Side-chain swaps in an antibody Fv against a Vibrio helix-turn-helix protein

The starting design was an antibody Fv that sat across the helices and C-terminal tail of a DNA binding HTH domain-containing protein from Vibrio. All structures and outcomes here were computed by a structure prediction model rather than measured, so real binding may differ.

Target: MSEAMLIDKQHLITTLKRQLEPTRTERHATPDVSWVVPMVRDVLLEEIMAHARGNQLKAARQLGINRGTLRNYLTQFDEVRYR

Starting design: VH: EVQLVESGGGLVQPGGSLRLSCAASGFTIGFDRLNWVRQAPGKGLEWVGEIGAEFNNYTTHYAESVKGRFTISRDDSKNSLYLQMNSLKTEDTAVYYCARLRFFSYDGGGEGPGYDPWGQGTTVTVSS VL: DIVMTQTPLSLSVTPGQPASISCKSSQSLVNRYRSSDLNWVLQKPGQSPQRLIYEASNRFSGVPDRFSGSGSGTDFTLKISRVEAEDVGVYYCMQLLSPTTFGQGTKLEIK

Predicted starting complex, target first:
Amino acid sequence: MSEAMLIDKQHLITTLKRQLEPTRTERHATPDVSWVVPMVRDVLLEEIMAHARGNQLKAARQLGINRGTLRNYLTQFDEVRYR
Amino acid sequence: EVQLVESGGGLVQPGGSLRLSCAASGFTIGFDRLNWVRQAPGKGLEWVGEIGAEFNNYTTHYAESVKGRFTISRDDSKNSLYLQMNSLKTEDTAVYYCARLRFFSYDGGGEGPGYDPWGQGTTVTVSS
Amino acid sequence: DIVMTQTPLSLSVTPGQPASISCKSSQSLVNRYRSSDLNWVLQKPGQSPQRLIYEASNRFSGVPDRFSGSGSGTDFTLKISRVEAEDVGVYYCMQLLSPTTFGQGTKLEIK
């Protein structure tokens, strides 16, 4: 089965735009989306690592990043929990 | 059905050793953080330790009260978690639970982080 | 370690009446996602703990509507709108921001 058919890119884009719409239409809006990037990253890391059955090389390819970058992200996730 | 089942509890003298097992069924543990939590008679819940998944390099973390005496391990091929307890003390007397920790487990419901399932517990009694 | 303090430690409630349990943490439980990493669990007599609430206010699947959680940061509350006989047990708050710690527990009994 093609992996490209599992992701609805337009739905993701539409959902994001809908959440941000009030910030464009409100005169003094100051959107706080500082949580979005870390949350999306960590959700993707967990889901793709589970899909790859723990294979970091496969997960890195599926995420479009190199293995070193993947290791940095995984280390940051654990570092926050266990200082 | 998703389950964890502990075994290996019993009566042991102070200074002795005991090995607990936790067998998983209904899911494969390879991607999960696995925890031990204990409860002394008439007392509250106390975290004992955690072992990460393969992508966490199976890193272990322990409560100060057990550090150096307890060792958590797992065997993903046997779908099992273990707790090796050495130099046991009377204050280690408790029911020991294993539990699975997931952060972004969604079964269509969007549920967040938590322990599920918990095992039924196995009793360790350390006395003379 | 993040210290979790529950009050009261014991609660006796007439069936059908509300109950409220407070939990305070020694430091903020707000995570990098702007959510509070605070869970509530129930341990019924003779049973293992079971999950109730995650991220302070969200019920896990299968948890009755009469349970609700609120609060953020350091101050949290679990409420039961109408206590039933099956709600008897010990309620624990617990944090997941760092290595897990639990409150002391609140024993709920029926009068």

Numbering is sequential along each chain, not by an antibody scheme. Heavy F31 lay against target A50 and R53, heavy F55 against target M49 and L74, and heavy F103 and F104 reached target F77, R81 and the acidic helix carrying D42 and E46. Salt bridges joined heavy R33 to target D78 and heavy E50 to target R81. Light R32, Y33 and R34 covered the target from D32 to D42.

The first variant, heavy F31Y + light R32Y + light Y33R, was predicted to be unfavorable for binding. It could not be placed reliably, so its contacts were unknown. Light R32 had formed a salt bridge and light Y33 a hydrogen bond with target D42. Disturbing both may have hurt, but no swap was isolated.

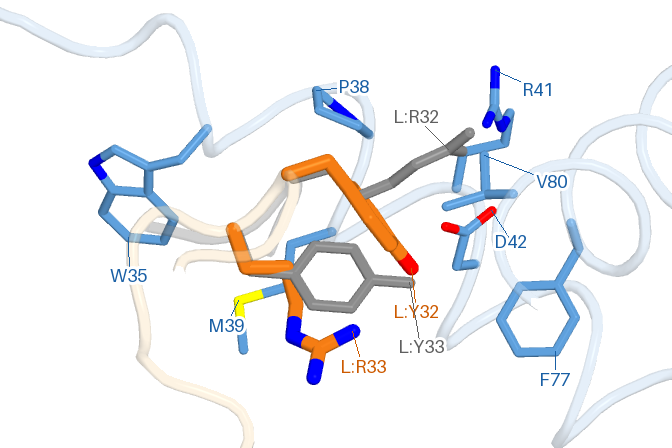
Light R32Y + Y33R laid onto the earlier pose near target P38, M39, R41 and D42, with old side chains gray, new ones orange and target residues blue. Dashes in these pictures mark polar contacts in a single prediction; the text goes by what most predictions agree on, which may be fewer bonds.

Heavy P113W rendered the binder neither more nor less potent in the prediction. The proline had no steady contact, whereas the tryptophan leaned on target R81. Heavy F55 gained target F77 while heavy F104 lost target D42, perhaps an even trade. The starting design remained the running best.

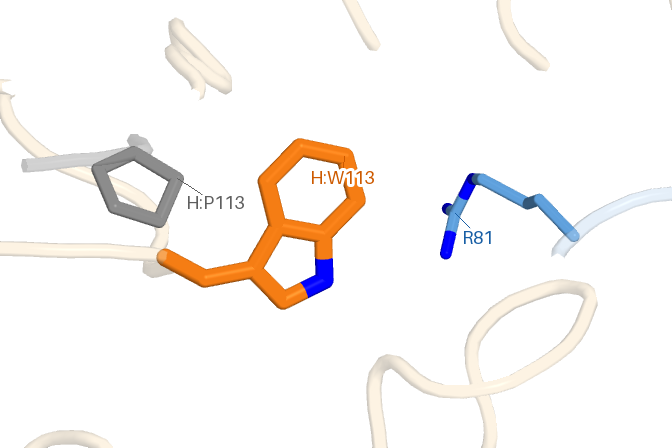
Heavy P113W beside target R81.

The binder was changed by heavy F103Y + light Y33D, and modelled binding was impaired. No dependable pose emerged. Aspartate would replace a ring resting on target P38 and M39 with a negative charge beside target D42, a plausible penalty, though the heavy swap may have contributed.

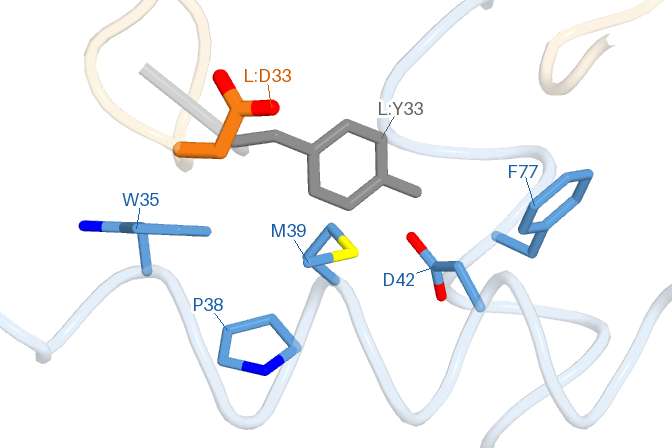
Light Y33D near target P38, M39 and D42.

The light Y33L variant, built from the running best, was the weaker predicted binder. Leucine is hydrophobic but cannot make tyrosine's hydrogen bond to target D42. With the new pose uncertain, that explanation stayed tentative, but the single swap showed that tyrosine was preferred in this background.

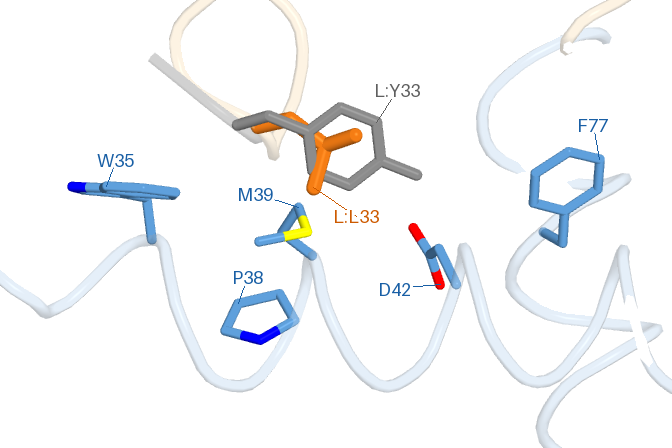
Light Y33L with target W35, P38, M39 and D42.

Swapping in heavy F55Y + light Y33V + light L96Y was expected to leave a weaker binder. The placement was again unresolved. Valine would lack the reach and hydroxyl of light Y33, but the contacts of heavy F55 with target M49 and L74, or the backbone hydrogen bond from light L96 to target R81, could also have suffered.

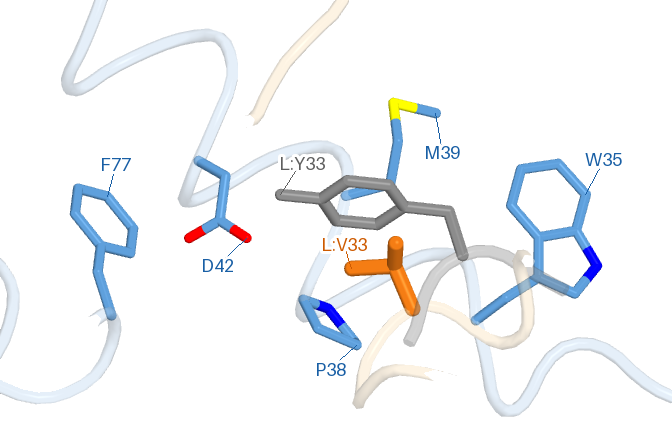
Light Y33V near target P38, M39 and D42.

For heavy F103W + light S98T, the prediction was no real effect. Tryptophan kept the contacts with target F77 and R81 and added a backbone hydrogen bond to target E46. Threonine, like serine, only grazed target R81. Heavy F31 traded target A50 for M49, which heavy F55 let go. Either aromatic seemed acceptable, and neither swap was kept.

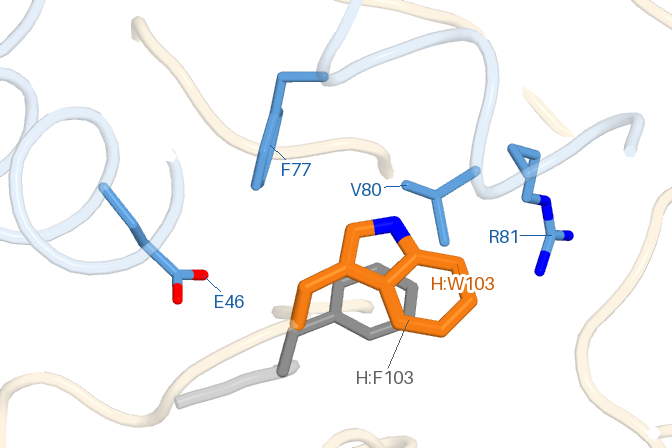
Heavy F103W among target E46, F77 and R81.

Heavy F104P + heavy Y115F rendered the binder less potent in the model. Heavy F104 had touched target D42, V43 and E46 and hydrogen-bonded to E46 through its backbone, while heavy Y115 had no steady contact. Proline lacks an amide hydrogen and restricts loop shape, a possible cause, though there was no trustworthy pose to check.

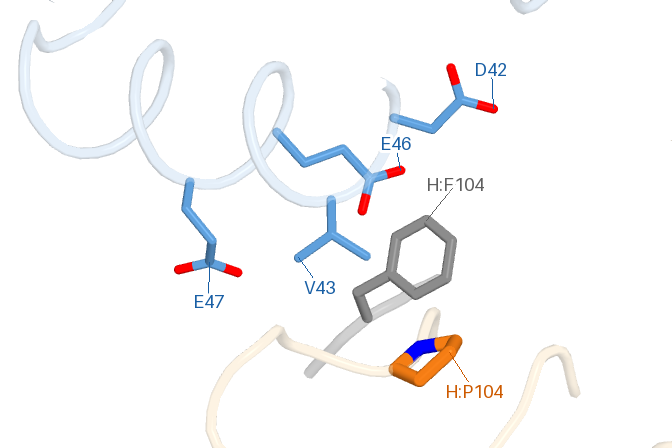
Heavy F104P beside target D42, V43 and E46.

The binder was changed by heavy F104R alone, with no net effect on computed binding. Arginine might offset the lost ring by attracting target D42 or E46, but the pose was too uncertain to say. The phenylalanine at least appeared replaceable, and the running best stayed unchanged.

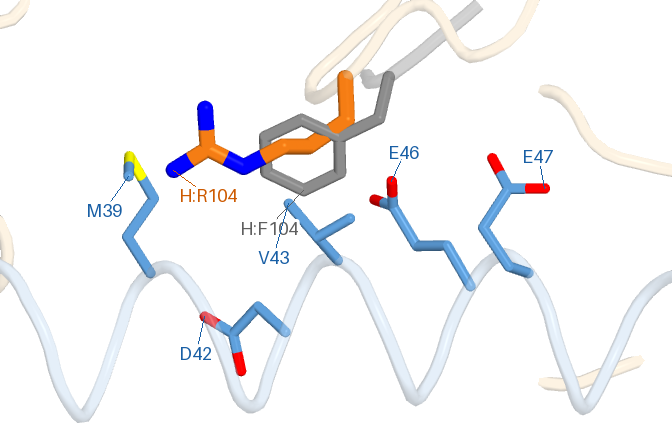
Heavy F104R near target D42, E46 and E47.

The heavy E50F + heavy F103K + light Y33M variant came out as the weaker predicted binder. It had no reliable placement. It removed the carboxylate that bonded to target R81 and Y82, the ring against target F77 and R81, and the hydroxyl serving target D42. Any of those losses could have mattered.

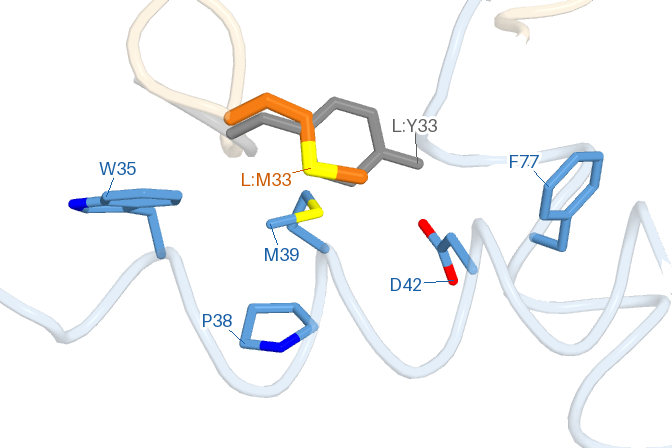
Light Y33M with target P38, M39 and D42.

Swapping in heavy D32R + heavy G52K + heavy E111Y left a far stronger predicted binder, which became the running best. None of the old residues had a steady contact. Now heavy R32 formed a salt bridge with target E46, and heavy K52 lay against target D78 and paired with its charge. Heavy Y111 made no steady contact.

The pose also shifted. Heavy E54 gained a hydrogen bond to target Q56, heavy R33 gained one to the backbone of target D78, and heavy F31 took over target M49 from heavy F55. Heavy H61 lost target Y82, and heavy F104 no longer leaned on target E46. All three swaps made the binder more positive, which probably suited this acidic surface, but their shares were not separated here.

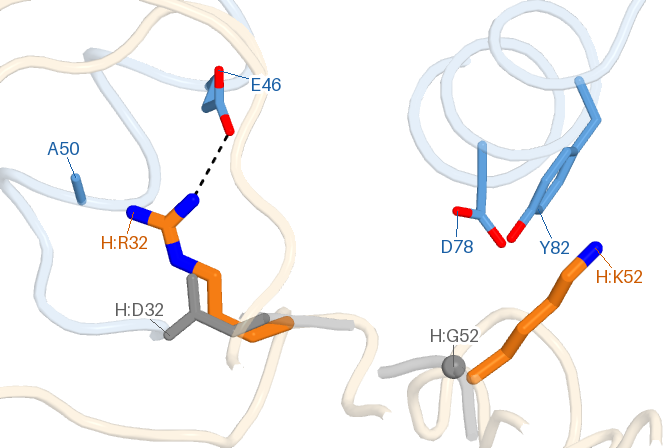
Heavy G52K + D32R near target E46, A50, D78 and Y82, with the old binder laid onto the new pose.

Heavy P113W, tried on this new background, was predicted to be favorable and was carried forward. Proline had only brushed target R81, whereas tryptophan rested against target F77. Heavy R102 gained a salt bridge to target E46 and heavy H61 regained target Y82, while contacts around target D78 were reshuffled. The same swap had been neutral when it met target R81, so the shifted pose may have offered the indole a better, aromatic partner.

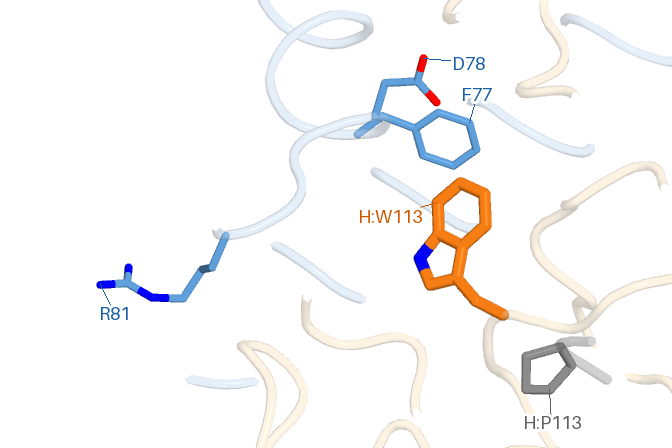
Heavy P113W with target F77, D78 and R81.

The reversion heavy Y111E rendered the binder less potent in the prediction. In the running best, the tyrosine had settled against target M39 and V43, and glutamate touched both too, so the contacts alone did not explain the drop. Presumably a ring suited that hydrophobic patch on an acidic helix better than a carboxylate did.

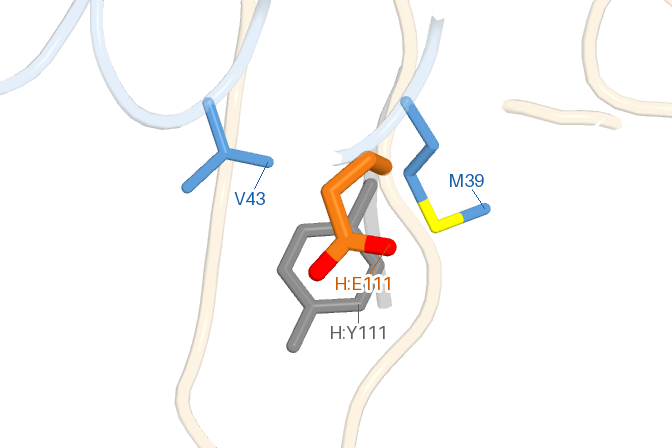
Heavy Y111E beside target M39 and V43.

The binder was changed by heavy S105N + light L97Y, and no net effect on modelled binding followed. Asparagine gave up serine's contact with target V43 and hydrogen bond to target E47, though heavy Y111 picked up a bond to the latter. Light Y97 leaned on target R81, where leucine had made a backbone-to-backbone hydrogen bond. Neither swap was kept.

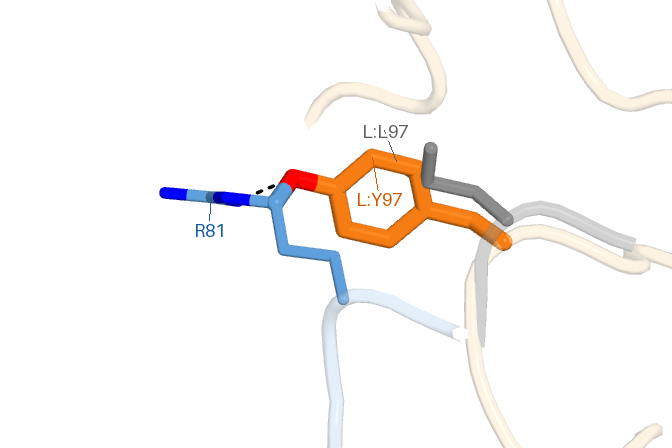
Light L97Y beside target R81.

The light Y33I variant was predicted to be neither stronger nor weaker than the running best, and was not adopted. Isoleucine kept target P38 and M39 but lost the hydrogen bond to target D42. Leucine had hurt in the starting design, so either isoleucine's shape fitted better or the remodelled interface depended less on this tyrosine.

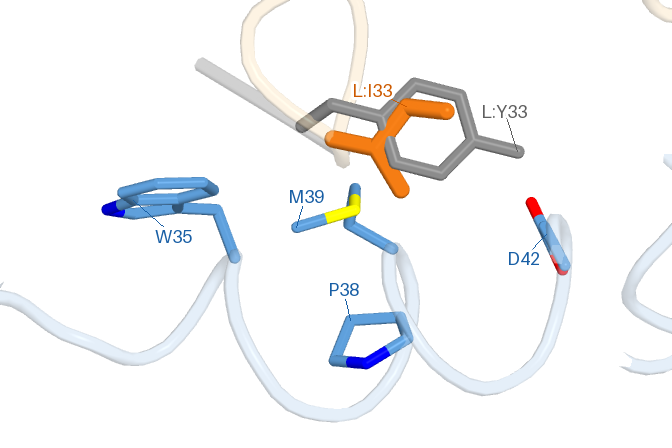
Light Y33I near target P38, M39 and D42.

Swapping in heavy R102E + light Y33T was expected to leave a far weaker binder. The salt bridge from heavy R102 to target E46 became a close approach of like charges, and heavy F103 lost target D42 and V43. Threonine kept the same contacts as the tolerated isoleucine, so the charge reversal was the likelier cause, although it was not tested alone.

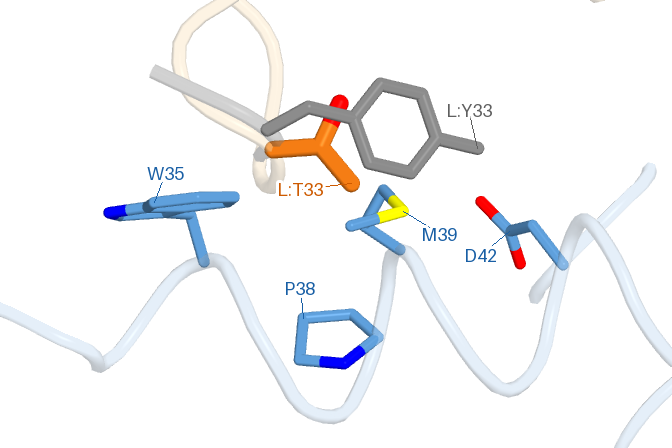
Light Y33T with target P38, M39 and D42.

Heavy R33Y + heavy K52S + light R32S was computed to be strongly unfavorable. Heavy Y33 still touched target D78, but with a hydrogen bond in place of the salt bridge. Heavy S52 lost what had become only glancing contacts. Light S32 gave up target P38, the salt bridge to target D42 and a hydrogen bond to the backbone of target Q76. Stripping positive charge from opposite these acids probably drove the loss.

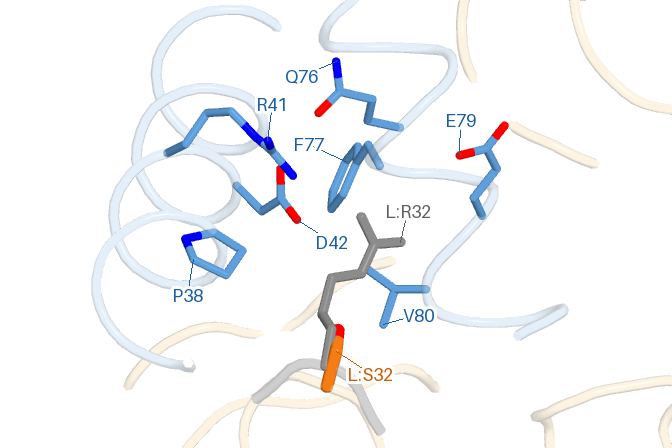
Light R32S among target P38, R41, D42 and Q76.

Heavy F104H + light R32K rendered the binder more potent in the model, making it the running best. Neither residue at heavy 104 had a steady contact by then, and lysine reproduced arginine's contacts, including its closeness to the like-charged target R41. Hydrogen bonds appeared from heavy N56 to target T75 and from heavy Y111 to target E47, while heavy R102 lost target E46 and heavy S105 lost target V43 and E47. These exchanges did not clearly explain the gain.

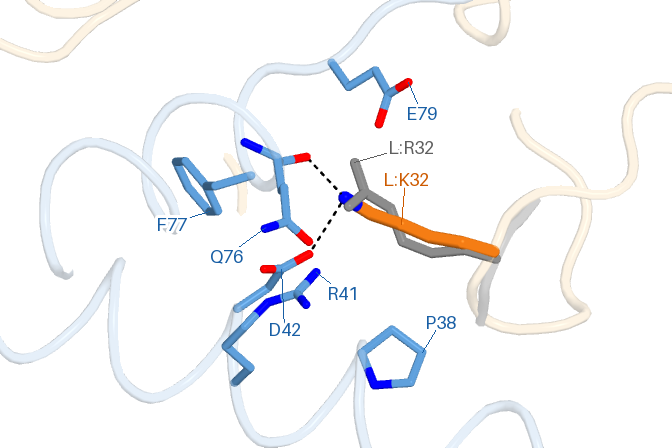
Light R32K among target P38, R41, D42 and Q76.

The binder was changed by heavy K52G + light R34G, and predicted binding was impaired. Heavy K52 had lain against target Y82 and hydrogen-bonded to it, while light R34 had bonded to target S34 and rested on target W35. The glycines held none of this, and the pose shifted. Lost side chains or looser loops could have been responsible.

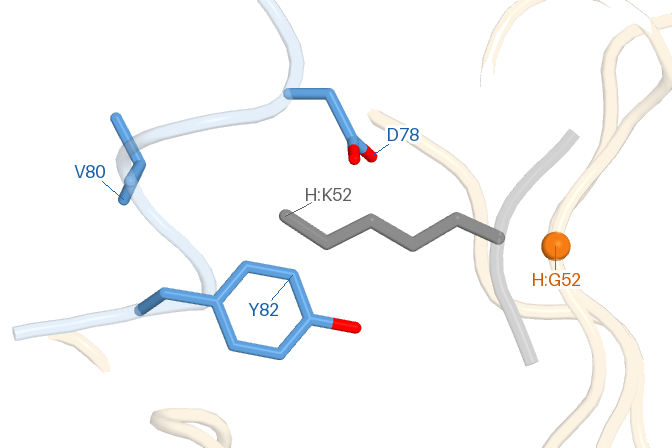
Heavy K52G near target D78, V80 and Y82.

The best design overall carried heavy D32R + G52K + F104H + E111Y + P113W and light R32K. It was predicted to bind far better than the start, with moderate confidence in the modelled interface.

Final design: VH: EVQLVESGGGLVQPGGSLRLSCAASGFTIGFRRLNWVRQAPGKGLEWVGEIKAEFNNYTTHYAESVKGRFTISRDDSKNSLYLQMNSLKTEDTAVYYCARLRFHSYDGGGYGWGYDPWGQGTTVTVSS VL: DIVMTQTPLSLSVTPGQPASISCKSSQSLVNKYRSSDLNWVLQKPGQSPQRLIYEASNRFSGVPDRFSGSGSGTDFTLKISRVEAEDVGVYYCMQLLSPTTFGQGTKLEIK

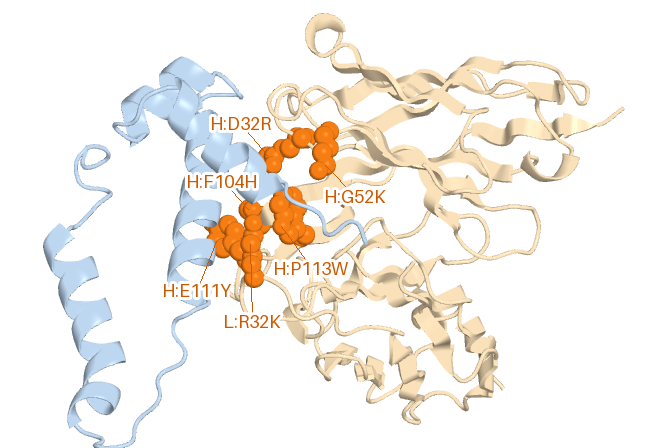
The whole final complex, with the target pale blue, the binder pale orange and side chains that differ from the start as orange spheres.

Taken together, the predictions favored positive side chains facing the target's acids: heavy R32 at target E46, heavy R33 at target D78 and light K32 at target D42. They also favored aromatics on the hydrophobic patches, with single swaps supporting heavy Y111 on target M39 and V43 and heavy W113 on target F77. Heavy F31, F55 and F103 supplied further packing, heavy E50, K52 and H61 hydrogen-bonded to target Y82, and light L97, S98 and P99 lined the target's tail. Over target P38 and M39, tyrosine was the safest choice at light 33, with isoleucine tolerated in the improved background.

The predictions disfavored glutamate at heavy 111. On the less direct evidence of combined swaps, they also argued against other acids facing the target's D42 to E47 stretch, proline at heavy 104, and trimming the long basic side chains at the interface to serine or glycine.